# Engineering an antibody against a sigma 54 DNA-binding domain

The target was a bacterial protein containing the DNA-binding domain of RNA polymerase sigma factor 54. Its binding site combined helical surfaces with adjoining loops and held both charged and hydrophobic side chains.

Target sequence: MVNKDGDEISTIEIKKTLKLIIESEDKAKPLSDIELSENLSNKGYKVARRTVSKYREQLDIPVARLRKELQ

Starting antibody Fv: VH: EVQLVQSGAEVKKPGESLKISCKGSGYSFTGVLIGWVRQMPGKGLEWMGDIYIGNLKTYYSEKFKVQVTISADKSISTAYLQWSSLKASDTAMYYCARSLSQSQLAFGYWGQGTLVTVSS VL: DIVMTQTPLSLSVTPGQPASISCRSSQSLLNDDLIEVLHWYLQKPGQSPQLLIYEGSNRFEGVPDRFSGSGSGTDFTLKISRVEAEDVGVYYCMQQLELPDTFGQGTKVEIK

Computed backbone of the complex, before any changes:
Amino acid sequence: MVNKDGDEISTIEIKKTLKLIIESEDKAKPLSDIELSENLSNKGYKVARRTVSKYREQLDIPVARLRKELQ
Amino acid sequence: EVQLVQSGAEVKKPGESLKISCKGSGYSFTGVLIGWVRQMPGKGLEWMGDIYIGNLKTYYSEKFKVQVTISADKSISTAYLQWSSLKASDTAMYYCARSLSQSQLAFGYWGQGTLVTVSS
Amino acid sequence: DIVMTQTPLSLSVTPGQPASISCRSSQSLLNDDLIEVLHWYLQKPGQSPQLLIYEGSNRFEGVPDRFSGSGSGTDFTLKISRVEAEDVGVYYCMQQLELPDTFGQGTKVEIK
């Protein structure tokens, strides 16, 4: 969770951003949790891969293999 | 405690339909992968297909894709394996299994198996 | 399809002695998250399969520490440091890197 010091970002905001990244991904080549962590970092959210996996699971979003589609 | 309870043994004739079930308990029946595994008498394990309960998306082995239908009913925590027309070669033990989580797809929890016997 | 080849197919072990089972895949099982997507199962006589090791080397809950998994890429090994009578059964490796999921042919372990 974030605190009120202004140096932290709420879990809700990070999860929302993570969901948007996944929604916009190329489903022929879905993003790994490492790639999702890198995408979040590029948007200013420093989130380790294990935390990405945890947040993705809390959002009921499966691992990349199960998101793969032909498009 | 996580449990998967499968429907009972079936004795059928060729050409008959069949739907066997796998009821989960002891966990939330969302956010998991349920797989179906066949074992012919005296043989090894064969993956038939999966269903991801979050979105009900199915994944099939090409060998079984036109042979069976995998489905689930979230409201009763149950996954299904269904044949429209059984053949004698469908005689086997059928297991359902649940993944550890949404991310770790290894089958950590197994049903007791459903023996299906198809003979004239 | 990824082909999983187990050796030996049958193993007869004196109680208390170590056992080792090899599983080789036709391609690397390392995924984009740097996880080896290889699992080991045991099917005891008359029972459902049970998970022993997941993702190469992780022991599933309740599995005795005499079981260990190792290996990477295309070569994986399951070791039993001291075989006990309750370890009798057929051991399977399985990959979940790419669809379709595939099992090895099985290794039957017996006590001699």

All structures and binding effects described here were computed, and none was measured. Heavy- and light-chain residues carry the prefixes H: and L:, target residues carry none, and numbering is sequential along each chain.

In the starting model, the heavy chain covered a stretch from R56 to K68, while the light chain met S32 to I34 and also reached R65. Each design was built on, and compared with, the best one so far, called the working design.

## The loops surrounding the site

Introducing H:S103T + L:L99V gave tighter predicted binding. In CDR-H3, threonine kept serine's hydrogen bonds to R56 and E57 while adding a methyl group, which may have steadied the side chain. In CDR-L3, valine rested against L70, whereas leucine had rested against R65. H:Y59 also gained contact with L70 and hydrogen bonds to the backbone of R65 and K68, although H:D50 lost its salt bridge to R65 and H:K57 its bond to the K68 backbone. Neither change could be credited alone, and both entered the working design.

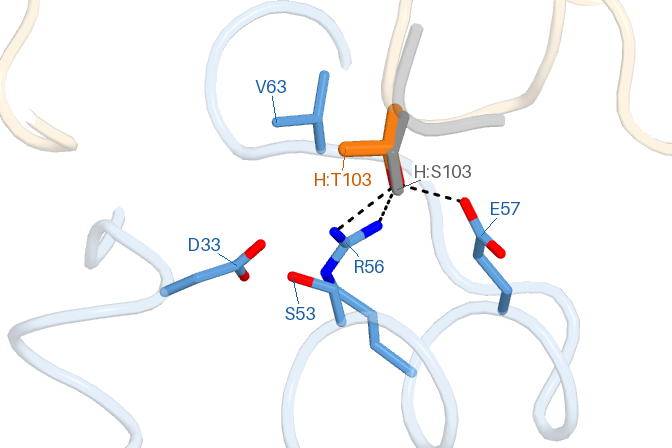
H:S103T is shown near R56 and E57, with the old side chain gray, the new one orange and target residues blue. These views use one predicted model apiece and draw its polar contacts as dashes; the text follows the consensus of the predictions, so the two can differ.

H:K57R + L:L97V was predicted to be roughly neutral for binding. In CDR-H2, lysine had only grazed L66, K68 and E69, whereas arginine formed a salt bridge with E69. In CDR-L3, valine gave up leucine's marginal contact with R65. Elsewhere, the H:D50 salt bridge returned, but hydrogen bonds from H:Q102 to D60 and from the L:Q96 backbone to R65 disappeared. Gains and losses may have cancelled, and neither change was kept.

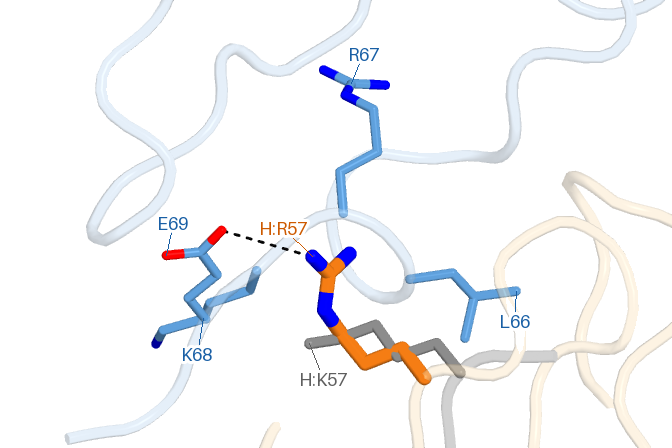
H:K57R is shown with target residues L66 to E69.

Next came L:N31D, which hurt predicted binding and was discarded. Neither residue at this CDR-L1 position made a stable contact with the target, so direct contacts did not explain the result. Farther away, H:Y59 lost its recently gained contacts, while H:D50 and H:K57 recovered their original ones. A new negative charge beside L:D32 and L:D33 may have disturbed the loop.

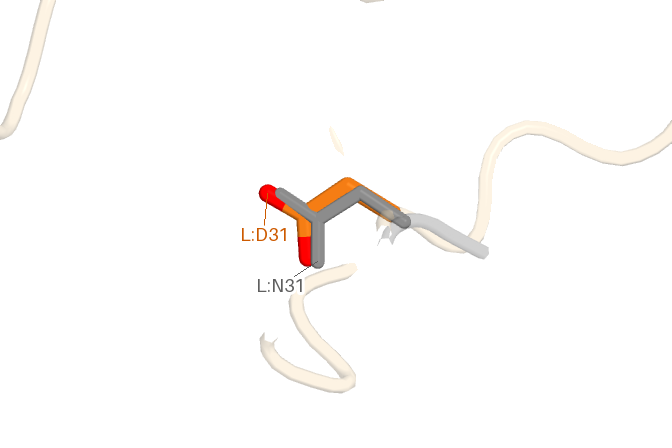
L:N31D is shown with no target residue close enough to be drawn.

## CDR-L1 and the polar contacts

When L:D33S + L:V99P was introduced, predicted binding became much looser. In CDR-L1, L:D33 had lain against S32 and D33, hydrogen bonding to S32 and to the backbone of D33 and I34, while L:V99 had touched L70. The variant could not be placed reliably on the target. Serine may have been too short for those bonds, or proline may have distorted CDR-L3. The pair was rejected.

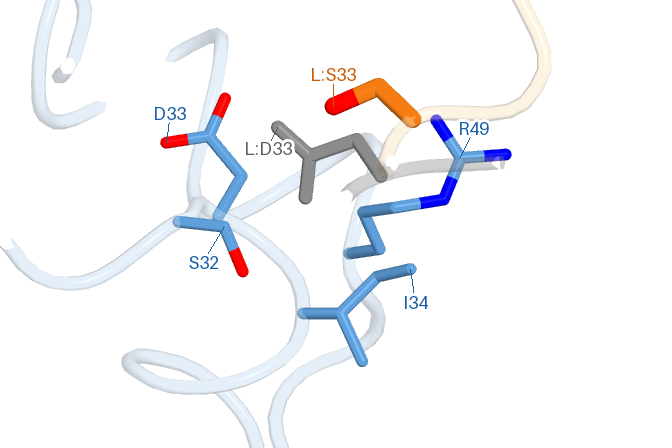
L:D33S is shown with target residues S32, D33, I34 and R49.

L:D33H alone was predicted to be strongly detrimental, and it too was rejected. Removing a negative charge close to the target's D33 might have relieved repulsion, yet no dependable model of the complex emerged. The aspartate's hydrogen bonds probably outweighed that repulsion: a compact carboxylate accepts bonds from backbone amides in a geometry that a histidine ring cannot easily copy.

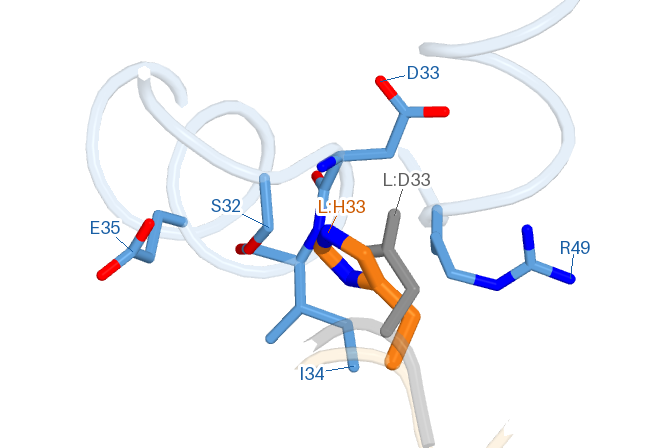
L:D33H is laid onto the earlier design's pose, near target residues S32 to E35 and R49.

The next design, H:K57D + H:T103I, greatly hurt predicted binding and was dropped. Its position on the target was uncertain, leaving only the old contacts as a guide. Isoleucine is branched like threonine but lacks the hydroxyl needed for side-chain bonds to R56 and E57, and aspartate at H:57 would have put a negative charge near E69. Either change could have been responsible.

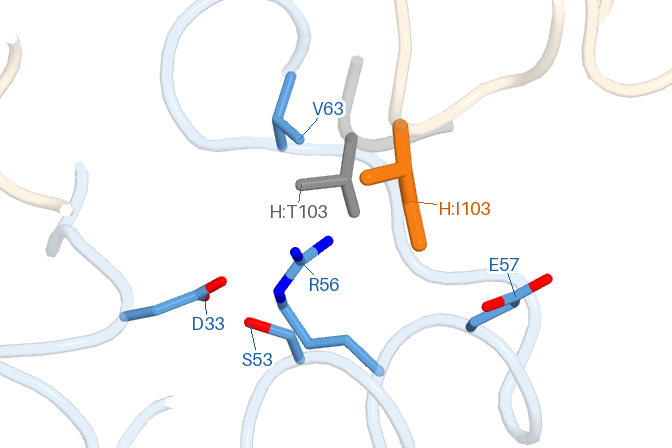
H:T103I is shown with target residues including R56, E57 and V63.

With L:D101S, predicted binding held steady. This CDR-L3 aspartate had formed a salt bridge with R65, which serine only brushed. R65 paired with H:D50 instead, while H:Y59 lost its contact with L70 and its bonds to the backbone of R65 and K68. One acidic partner apparently could stand in for the other. The working design stayed as it was.

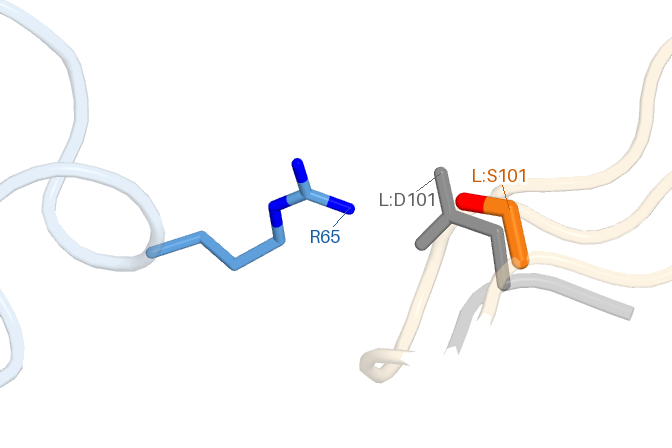
L:D101S is shown beside target residue R65.

L:D32N was likely neutral for binding, according to the prediction. The CDR-L1 aspartate had sat near the like charge of E35, and the uncharged asparagine made only glancing contact with S32 and I34. The repulsion was presumably weak, perhaps because water screened it. The change was not carried forward.

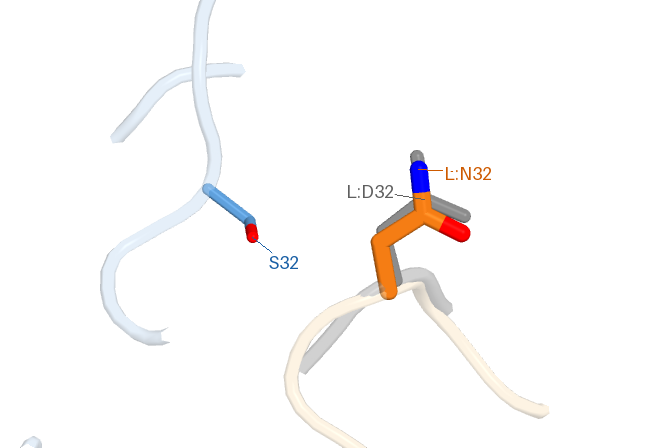
L:D32N is shown beside target residue S32.

H:Q102L + L:D33Y followed, and it severely weakened predicted binding. In CDR-H3, glutamine had lain against E57 and hydrogen bonded to D60, with a further bond between its backbone and that of V63. Leucine could not supply a side-chain hydrogen bond, and tyrosine put a large ring where L:D33 had fitted against the target backbone. With no trustworthy arrangement of the complex, these explanations remained inferences. Both changes were set aside.

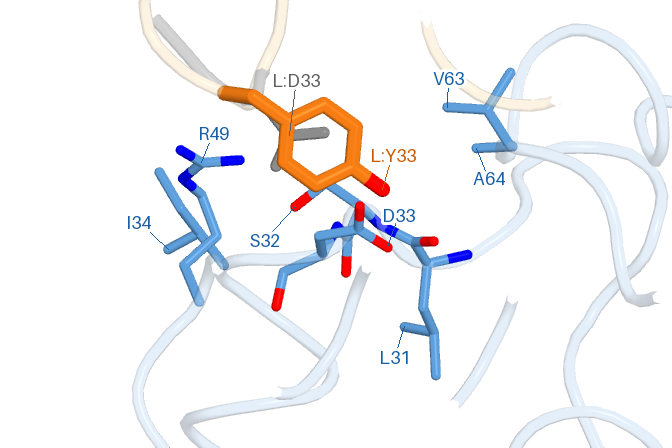
L:D33Y is laid onto the earlier design's pose, near target residues including S32, D33, I34 and R49.

Introducing H:Y52I + L:D33E gave far looser predicted binding. In CDR-H2, tyrosine had covered P62 and L66 and hydrogen bonded to D60, and isoleucine offered neither its ring nor its hydroxyl. Glutamate preserved the charge at L:33, but its extra methylene may have pushed the carboxylate out of position. The new contacts could not be established, nor the two effects separated, and the pair was discarded.

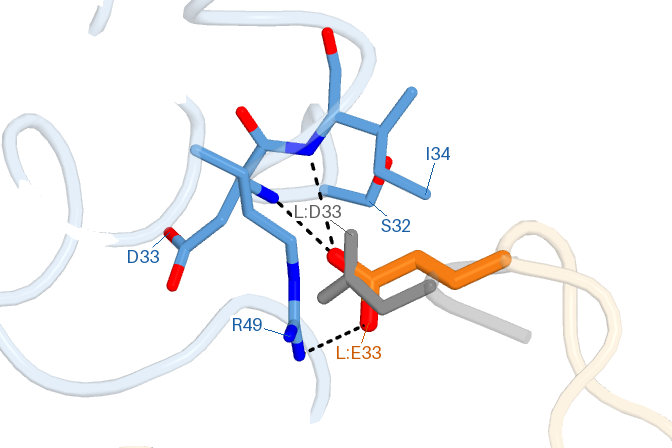
L:D33E is shown with target residues S32, D33, I34 and R49.

## The surface around R65 and L66

H:L33F + H:L105T was predicted to be highly detrimental and was not kept. H:L33 in CDR-H1 had touched L66, and H:L105 in CDR-H3 had nestled against V63, R65 and L66, forming a largely hydrophobic cluster. The variant had no well-defined binding mode. Phenylalanine may have crowded the cluster, or the smaller, polar threonine may have left it underfilled.

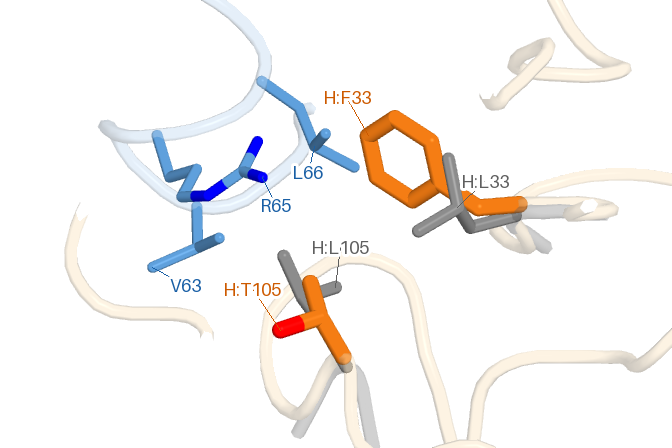
H:L33F + H:L105T is laid onto the earlier design's pose, beside V63, R65 and L66.

The following change, L:V99D, left predicted binding about the same. Aspartate traded valine's nonpolar contact with L70 for a salt bridge to R65. H:Y59 also let go of L70 and of the backbone of R65 and K68. The new charge pair seemed only to offset those losses, so valine remained.

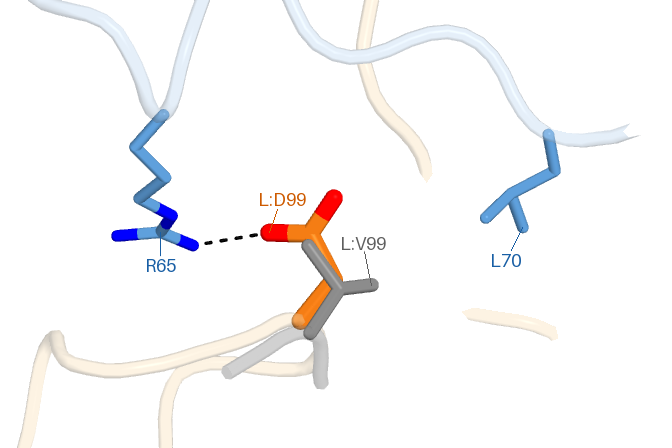
L:V99D is shown with target residues R65 and L70.

When L:D101G was introduced, predicted binding tightened, and the change joined the working design. Glycine made no lasting contact with the target, and R65 switched its salt bridge from L:D101 to H:D50. Hydrogen bonds from H:Y59 to the R65 backbone and from H:Q102 to D60 were lost. Because serine had produced the same switch without benefit, the salt bridge alone did not explain the gain. Glycine may have left more room for R65 or allowed CDR-L3 to relax.

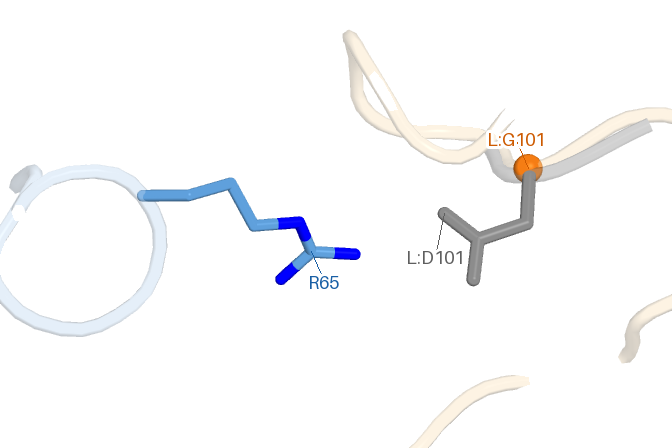
L:D101G is shown beside target residue R65.

## CDR-H3 and the stretch from R56 to V63

H:Q102M was predicted to benefit binding and was carried forward. In the working design, glutamine had touched E57 and P62 but no longer hydrogen bonded to D60. Methionine kept those contacts and the backbone bond with V63, and it also lay against D60. A flexible, nonpolar chain plausibly suited the proline ring and the carbon portions of the acidic residues better than an amide with no partner on the target.

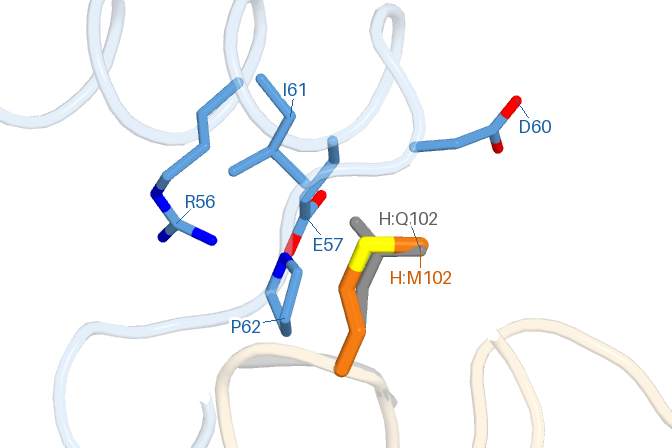
H:Q102M is shown with target residues including E57, D60 and P62.

Then came H:M102L, which hurt predicted binding. Leucine touched the same residues as methionine and kept the backbone bond with V63, so the local contacts did not account for the difference, although H:Y59 lost its bond to the K68 backbone. The shorter, branched side chain may have followed the surface less closely. Hydrophobicity alone appeared insufficient, and methionine was retained.

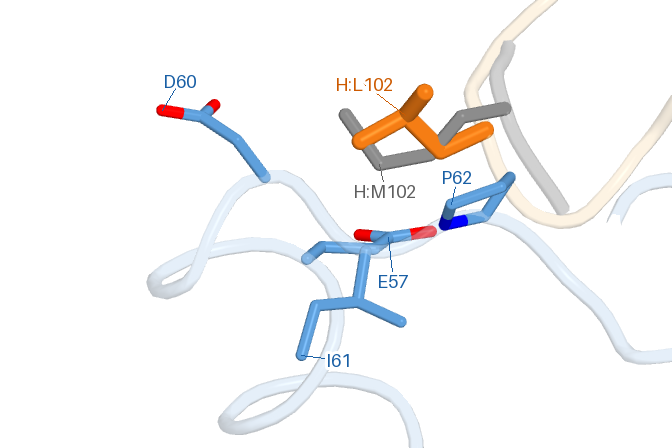
H:M102L is shown with target residues E57, D60, I61 and P62.

With H:T103N, predicted binding loosened. Threonine had hydrogen bonded to both R56 and E57, whereas asparagine held R56, lost E57 and leaned against V63. A hydroxyl can donate and accept a hydrogen bond at the same oxygen, which probably let both serine and threonine bridge these residues where the longer amide did not. Threonine stayed.

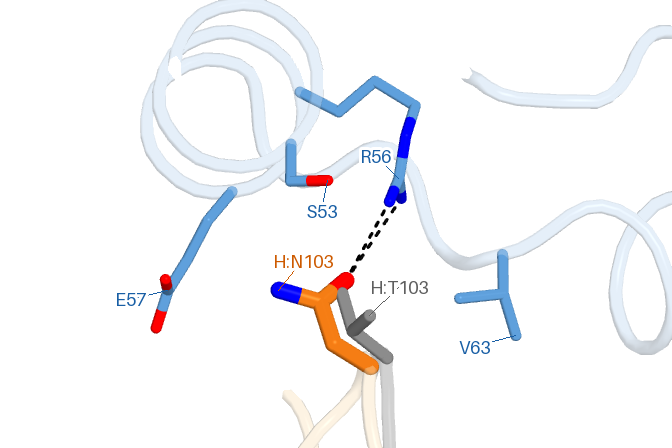
H:T103N is shown with target residues S53, R56, E57 and V63.

H:T103Y + H:L105W was expected to be very detrimental to binding, and the modelled complex was too uncertain to reveal new contacts. Tyrosine carries its hydroxyl much farther from the backbone than threonine, perhaps too far to bridge R56 and E57. Tryptophan may have overfilled the space that leucine occupied against V63, R65 and L66. Neither change was adopted.

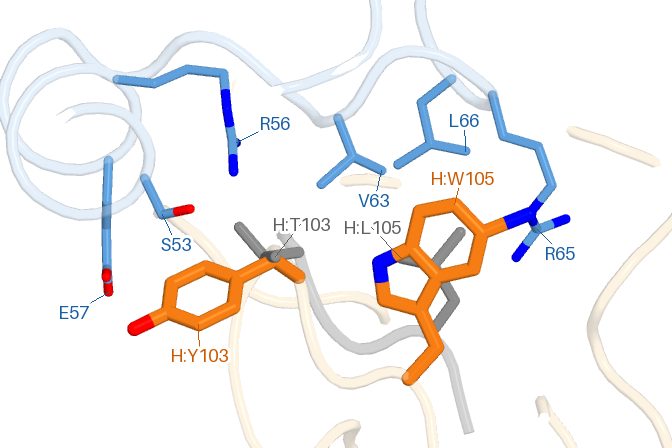
H:T103Y + H:L105W is shown with target residues including R56, E57, V63, R65 and L66.

Another pair, H:K57Y + H:M102F, weakened predicted binding and was left out. Where lysine had scarcely reached the target, tyrosine rested on E69 and hydrogen bonded to the L70 backbone. Phenylalanine kept methionine's contacts and added I61. These gains did not explain the decline, although one of the rigid rings may have brought strain or shielded nearby charges from water.

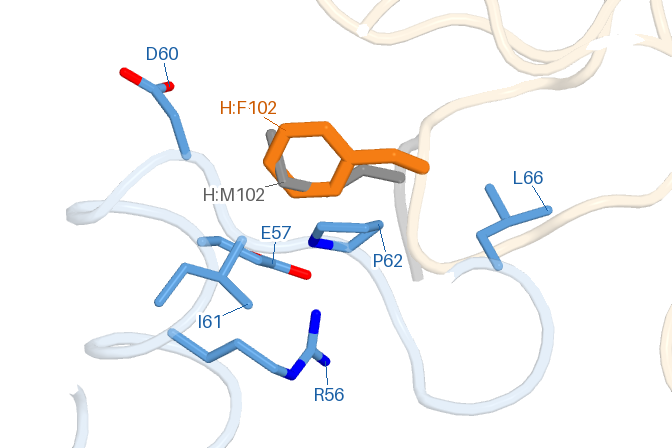
H:M102F is shown with target residues including E57, D60, I61 and P62.

## The whole interface

The best design overall carried H:Q102M + H:S103T + L:L99V + L:D101G. It was predicted to bind far better than the starting antibody, and its interface was modelled with confidence.

Final sequence: VH: EVQLVQSGAEVKKPGESLKISCKGSGYSFTGVLIGWVRQMPGKGLEWMGDIYIGNLKTYYSEKFKVQVTISADKSISTAYLQWSSLKASDTAMYYCARSLSMTQLAFGYWGQGTLVTVSS VL: DIVMTQTPLSLSVTPGQPASISCRSSQSLLNDDLIEVLHWYLQKPGQSPQLLIYEGSNRFEGVPDRFSGSGSGTDFTLKISRVEAEDVGVYYCMQQLEVPGTFGQGTKVEIK

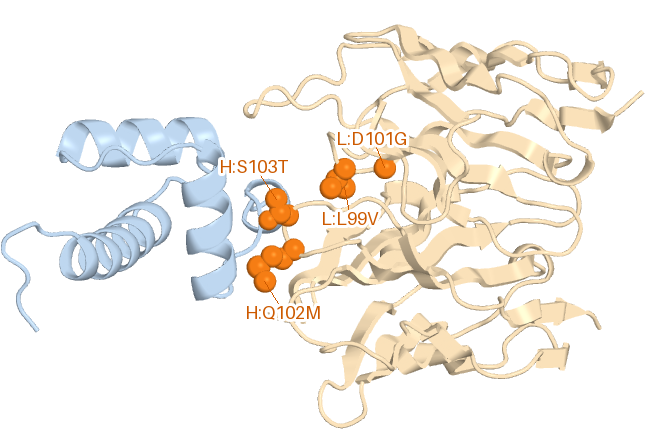
The final complex is shown with the target pale blue, the binder pale orange and the side chains that differ from the start as orange spheres.

The predictions favored compact polar side chains at two places: aspartate at L:33, against S32 to I34, and a small hydroxyl-bearing residue at H:103, threonine in the best design, bridging R56 and E57. They favored flexible methionine at H:102, over E57, D60 and P62. Around L66, the best design retained leucines at H:33 and H:105 and tyrosines at H:52 and H:59, the last also bonding to the target backbone, although none of these was changed in isolation. R65 was best served by H:D50 as its acidic partner, with glycine at L:101. L:99 was more tolerant, accepting either valine against L70 or aspartate against R65.

The predictions argued against replacing L:D33, adding a negative charge at L:31, lengthening the side chain at H:103 or exchanging methionine for leucine at H:102. Paired changes that resized the residues around L66 or put large rings into CDR-H3 also fared poorly. A new salt bridge or a wider contact did not by itself ensure tighter predicted binding, which seemed to depend more on side chains whose length and shape fitted the site.